# Side-chain replacements in a minibinder against a bacterial RloB domain-containing protein

The target was a bacterial RloB domain-containing protein.

Target sequence: MKKEKSRGSRRMKQVILVLCEGETEECYVDMLRQKYRLPIKVISKIVGQKINQRLIDRHKKELRINAADKIQCYLMYDADVKKVVDTIKQCDATSLLSNPCIEIWFLAHIEKINSQIIDVNKCLQKLQMHSEWNTYIKGSLSLIQQEVLWKNRNVAKDNIVSNTESGKAFSNLSVFIDELNKQQD

Starting binder sequence: MEFDEFAFTEEQREAMTLEELKAEGEERLRAYHELKRASKGGGEEAQRQLEQYRVAIARDQRAYFRRASQ

A model of the two together, with the target as the first chain:
Amino acid sequence: MKKEKSRGSRRMKQVILVLCEGETEECYVDMLRQKYRLPIKVISKIVGQKINQRLIDRHKKELRINAADKIQCYLMYDADVKKVVDTIKQCDATSLLSNPCIEIWFLAHIEKINSQIIDVNKCLQKLQMHSEWNTYIKGSLSLIQQEVLWKNRNVAKDNIVSNTESGKAFSNLSVFIDELNKQQD
Amino acid sequence: MEFDEFAFTEEQREAMTLEELKAEGEERLRAYHELKRASKGGGEEAQRQLEQYRVAIARDQRAYFRRASQ
């Protein structure tokens, strides 16, 4: 009886599903999966801006071939479109949001974030001013860029606010890092 | 799309308006991701070609940002 509970402290029956707005989020999640090498499954899928609860339930159903599996679902999205953010916050999943875009979270790995950077182009420009990031394009991370994100993953949260107040740059993607660190233990 | 059609020469960039440079850059990025998906699981040569395309797009984006910020 108790031996399954003892073994159950291992995270092998847990699946982390990250539904992504686009290629950049998928690329980032895939990099983290490869770097962490967790004993649990971490799955990313691009689902675009038309996310809703039915789509989440469908993806969870497809993964639940083993009825005992627990699926933690995350939605990794840019927070630049209010209607999309409002829809995400109504869903039964953990929202991982970055304003104006995920690249603000990448920038937080290398500098303290000015909360007034709410324009996507300005965010990208500031990121590309850093020597390791001058070859950055959406949906692609070079090996050097991956190493920067990996090295600084635990301190990036100190450079950016995680509160989702409108009109300011923010990112709560540290929530995902904290979860992956928890799974390592 | 062939690499020669993909990358802009300096002369071509100088001849474009900011609006043209932005629009062409967005098309190149879309094409890059289609090529990346089509090349998934490809060998070292495919990866080298994708890297060339990525470097070209990034260079063109930086040229756009410099002009747009002037």

All structures and effects on binding are a prediction model's presumably sensible estimates, not measurements.

1. Y32Q+H33E sharply lowered predicted affinity relative to the parent sequence (the best binder so far, here the starting one). In the binder's second helix, Y32 had rested against target I137 and S140 and hydrogen-bonded to S140. Binder H33 had hydrogen-bonded to the backbone of target K138 and touched G139. The mutant could not be placed reliably on the target and was discarded.

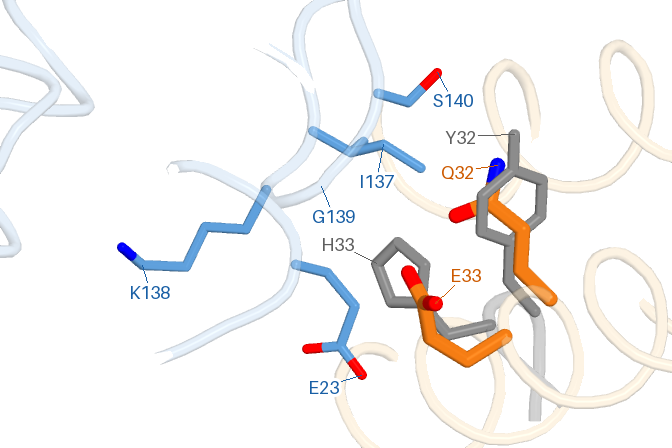
Y32Q+H33E overlaid on the parent pose, with old side chains in gray, new ones in orange, and target E23 and I137 to S140 in blue. The close-ups each come from a single predicted structure, whose polar contacts are dashed; the text follows the consensus of the predictions, so the two can differ.

2. Y32Q alone underperformed badly in silico and gave no dependable binding mode. Losing the tyrosine was thus enough for a large drop, while the effect of H33E remained unknown. Glutamine can hydrogen-bond but lacks a ring, which suggested that target I137 needed a broad nonpolar cover. Y32 was retained.

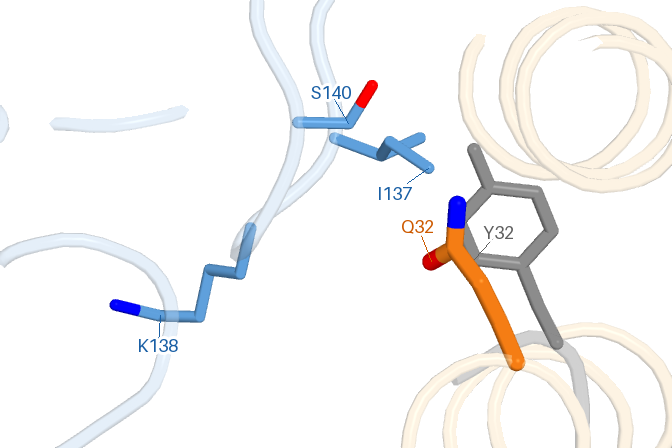
Y32Q beside target I137, K138 and S140.

3. With Y32I+R54F+I57W+R62Y, computed binding went down steeply, and the mutant was dropped. Binder Y32, R54 and I57 had surrounded target I137, with R54 also hydrogen-bonding to target T135, while R62 had lain against target Q128 and N134. Reshaping this cluster may have spoiled the fit despite the added hydrophobicity, but the modelled complex was too uncertain to show how.

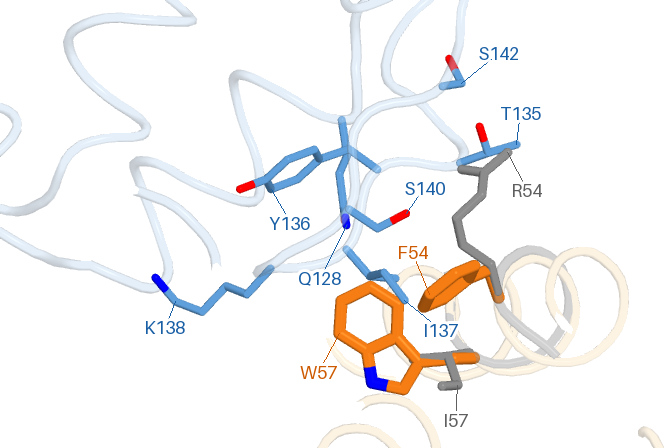
R54F and I57W overlaid on the parent pose, near target Q128, T135, Y136 and I137.

4. S69T raised predicted affinity, and the mutant became the parent sequence. At the end of the binder's third helix, serine had only grazed target Q125. Threonine sat against target N121, K122 and Q125 and hydrogen-bonded to Q125, its extra methyl group plausibly filling space along the target helix. Binder Y64 also gained contact with target N121, although Q61 lost its hydrogen bond to target Q128.

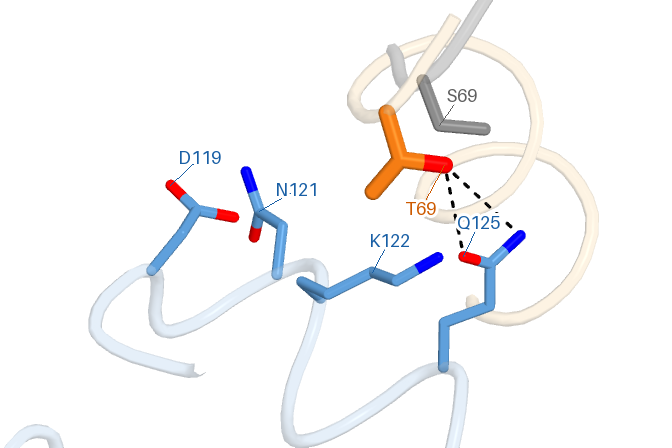
S69T near target D119, N121, K122 and Q125, with the old binder overlaid on the new pose.

5. R54W+Q61W was expected to hurt binding severely and was rejected. In the third helix, R54 had hydrogen-bonded to the backbone and side chain of target T135 and leaned on I137, whereas Q61 had only brushed target Q128, Y136 and I137. No reliable complex emerged, possibly because two bulky indole rings could not be accommodated beside this target loop.

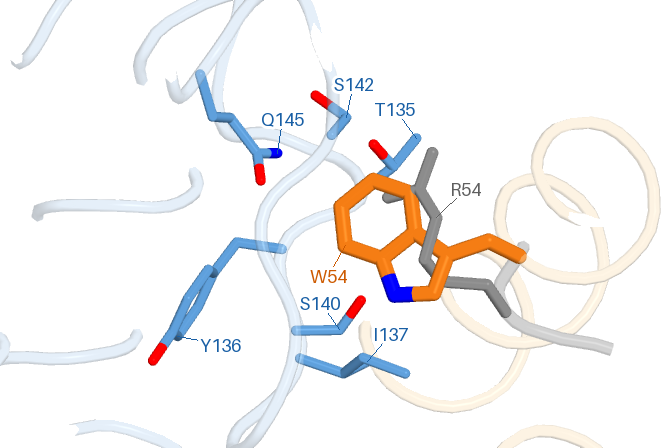
R54W with target T135, Y136, I137, S140, S142 and Q145.

6. Q61Y+A68M underperformed the parent sequence in silico and was not kept. Y61 reached target I137, and M68 touched target N121 as alanine had. Binder R54 and V55 gained contacts with target S142 and T135, respectively. However, Y64 lost its packing against target N121, and T69 against target N121 and K122. The gains along the target loop apparently did not repay the losses along its helix.

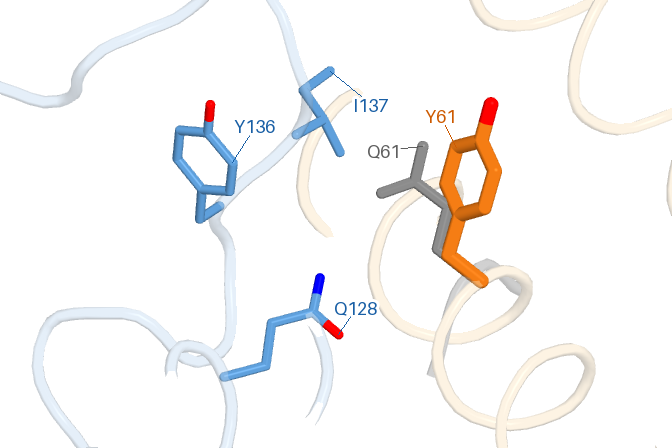
Q61Y facing target Q128, Y136 and I137.

7. For L29V+A58K+F65L+R66H, predicted affinity fell far, with no trustworthy placement, and the parent sequence stood. L29 had contacted target I137, A58 had contacted target T135, and R66 had skimmed target Q125. The F65 ring had spanned target N121, L124, Q125 and Q128. Shrinking that broad contact was one plausible cause, but shortening L29 or putting a long, charged side chain at position 58 could also have contributed.

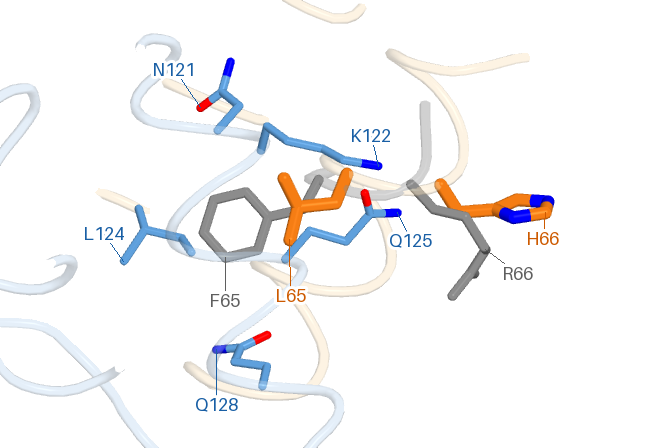
F65L and R66H overlaid on the parent pose, with target N121, K122, L124, Q125 and Q128.

8. With I57V+T69V, computed binding went up, and both replacements were carried forward. The smaller V57 still met target I137. V69 kept threonine's contacts with target N121, K122 and Q125 without the hydrogen bond, suggesting that a branched shape mattered more there than a hydroxyl. Binder Y32 no longer lay against target S140. The contacts did not explain the gain, and neither replacement was tested alone.

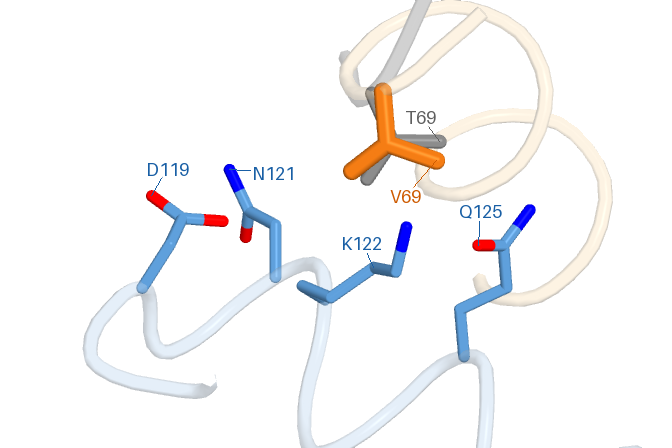
T69V next to target D119, N121, K122 and Q125.

9. R66G left predicted affinity essentially unchanged and was not adopted. Arginine and glycine at this third-helix position both made only glancing contact with target Q125, so the long, charged side chain appeared to add little. Binder Y32 regained its contact with target S140 without evident benefit.

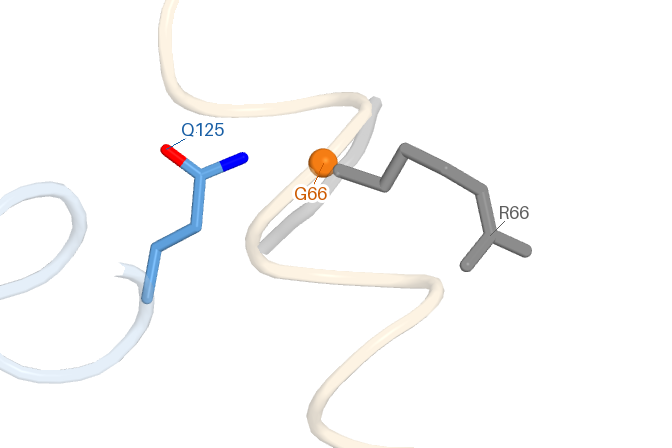
R66G near target Q125.

10. L29A was expected to hurt binding, so leucine stayed. From the second helix, L29 had reached target I137, whereas alanine made no lasting contact with the target. Binder Y64 also stopped packing against target N121. This single replacement suggested that position 29 needed enough nonpolar length to help enclose the target isoleucine.

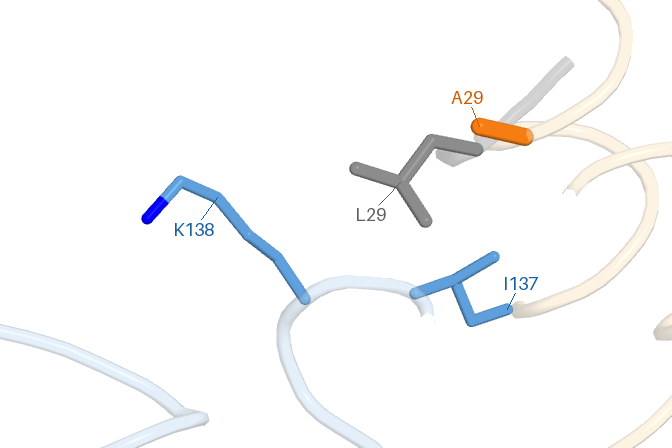
L29A beside target I137 and K138.

11. L29F+Y64T+F65K+V69N underperformed by a wide margin in silico, yielded no credible complex and was set aside. Binder Y64 had hydrogen-bonded to target N121, and F65 and V69 together had covered target N121, K122, L124, Q125 and Q128. Polar or charged replacements probably dismantled this packing surface, although a bulkier F29 beside target I137 may have shared the blame.

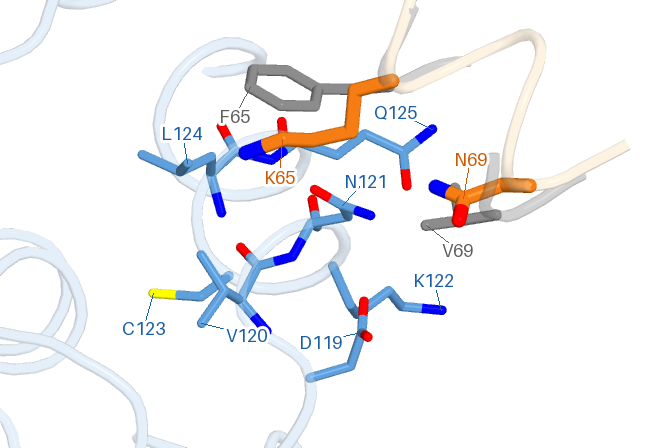
F65K and V69N overlaid on the parent pose, along target D119 to Q125.

12. A31R+D60N+F65Y+R66G outperformed the parent sequence in silico and took its place. Y65 preserved the ring's contacts with target N121, L124, Q125 and Q128. Binder positions 31 and 60 had no stable target contact before or after, and G66, neutral on its own, still only grazed target Q125. A tyrosine hydroxyl might suit the amide-rich surroundings, but no new hydrogen bond appeared, and the source of the gain was unresolved.

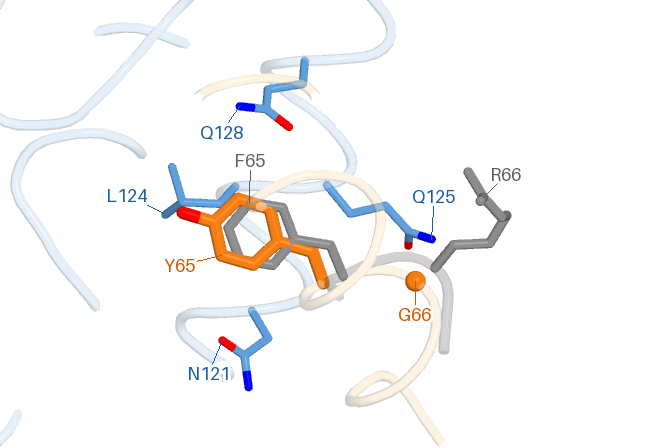
F65Y and R66G with target N121, L124, Q125 and Q128.

13. After R54Q, computed binding held about level, and the parent sequence was kept. In that design, R54 had touched target T135, I137 and S142 and hydrogen-bonded to S140. Glutamine stayed against target I137 and hydrogen-bonded to the backbone of T135 instead. One polar anchor on the loop seemed to substitute for another, with no need for a positive charge.

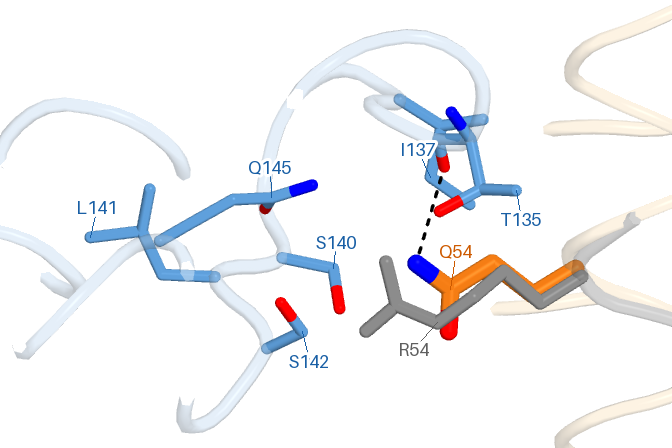
R54Q among target T135, I137, S140, L141, S142 and Q145.

14. A58V+Y65I lowered predicted affinity and was discarded. V58 added a contact with target I137 to the one with T135, but I65 reached only target L124 and Q125, giving up N121 and Q128. Binder R54 also lost its links to target S140 and S142, and R62 its contact with target Q128. A compact aliphatic side chain probably could not span the target helix as the ring had, though the two replacements were not separated.

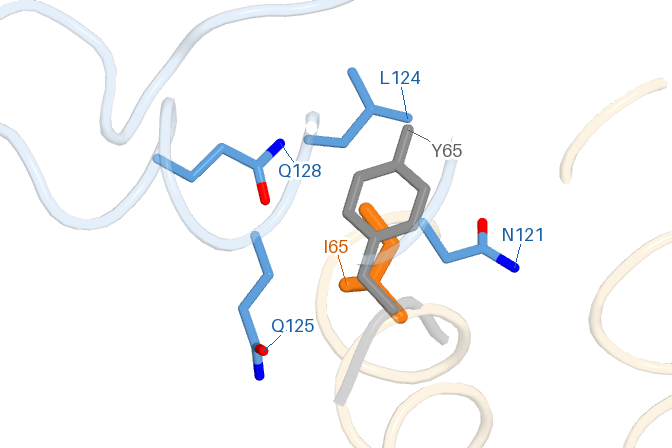
Y65I opposite target N121, L124, Q125 and Q128.

15. Y32F+K40R+A46E+R54Q performed on a par with the parent sequence in silico and was not carried forward. F32 rested on target I137 as tyrosine had, and Q54 again bonded to the backbone of target T135. Binder positions 40 and 46 stayed out of steady contact, while K36 gained a hydrogen bond to target S140. Set against Y32Q, this suggested that the ring at position 32 mattered more than its hydroxyl.

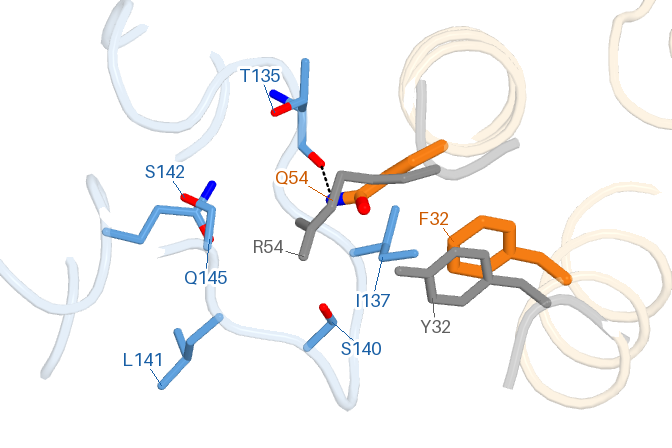
R54Q and Y32F near target T135, I137, S140 and S142.

16. With K36G+R54M+Y64Q+A68G, computed binding went down heavily, leaving no well-defined complex, and the mutant was rejected. K36 had been at the fringe of target S140, R54 had hydrogen-bonded to that residue, and Y64 and A68 had both touched target N121. Methionine could not supply arginine's hydrogen bond, glutamine removed a ring, and two more glycines may have loosened the binder's helices. Any of these could have contributed.

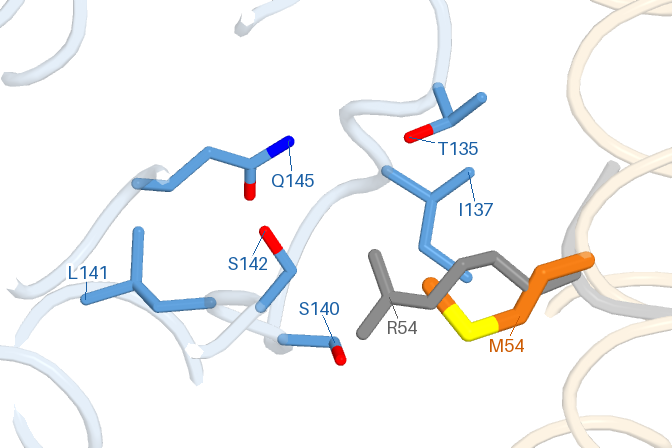
R54M overlaid on the parent pose, near target T135, I137, S140 and S142.

17. F8L+E24A+R54Q+Q61L was expected to help binding, and all four replacements entered the parent sequence. Q54 bonded to the backbone of target T135 and touched I137, L61 only skimmed target Q128 and I137, and binder positions 8 and 24 made no steady target contact. Binder R62 lost its packing against target Q128. Because R54Q alone had been neutral, the gain presumably involved the other replacements, but the contacts did not reveal how.

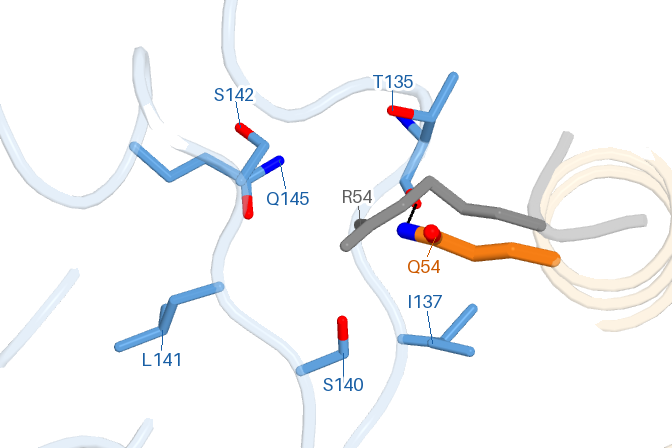
R54Q shown with target T135, I137, S140 to S142, and Q145.

18. For L29M+K36M+R62E+Y64R, predicted affinity fell sharply, the binder's placement became uncertain, and the mutant was dropped. L29 had met target I137, and K36 had brushed target G139 and S140. R62 had hydrogen-bonded to the backbone of target N134, and Y64 had both packed against and hydrogen-bonded to target N121. Glutamate cannot donate a hydrogen bond as arginine does, and R64 lacked tyrosine's ring, but neither explanation was isolated.

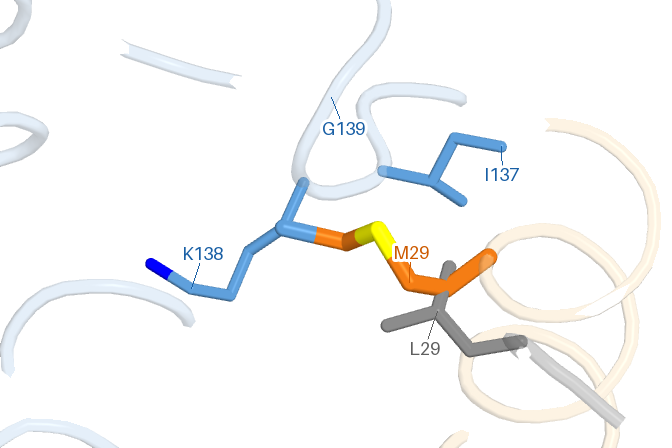
L29M beside target I137, K138 and G139.

Mutant 17 was the best design overall. It far outperformed the starting binder in silico, and its interface was predicted with confidence. Relative to the start, it carried F8L+E24A+A31R+R54Q+I57V+D60N+Q61L+F65Y+R66G+S69V.

Final binder sequence: MEFDEFALTEEQREAMTLEELKAAGEERLRRYHELKRASKGGGEEAQRQLEQYQVAVARNLRAYYGRAVQ

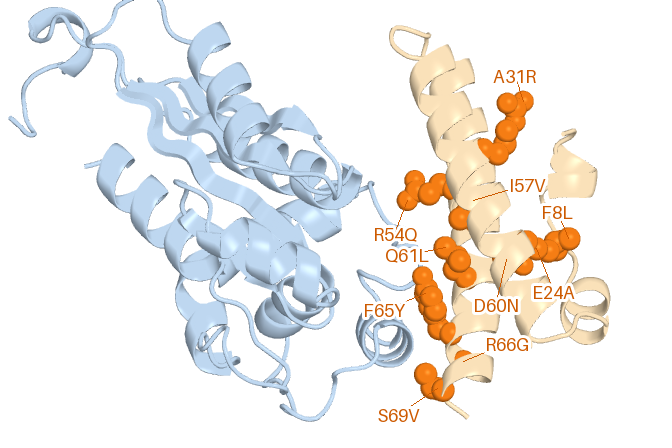
The whole final complex, with the target in pale blue, the binder in pale orange and side chains that differ from the start as orange spheres.

The predictions favored a binder that engaged two neighboring patches of the target. On the target loop from N134 to S140, I137 was enclosed by binder L29, Y32, Q54 and V57. The clearest preferences were for leucine's nonpolar reach at position 29 and an aromatic ring at 32. Valine sufficed at 57, and either arginine or glutamine served as a hydrogen-bonding residue at 54. Binder H33, Q54 and R62 bonded to the target backbone at K138, T135 and N134, respectively, while the small A58 sat against target T135.

On the target helix from N121 to Q128, the predictions favored a broad aromatic side chain at binder position 65 and a small branched one, threonine or valine, at 69, with Y64 and A68 against target N121. Binder position 66 needed no side chain. The changes to avoid on direct evidence were trading the ring at 32 for glutamine and trimming 29 to alanine. Less certainly, because they came only in combinations, the predictions also disfavored large aromatics at 54, 57 or 61 and the loss of the rings at 64 and 65.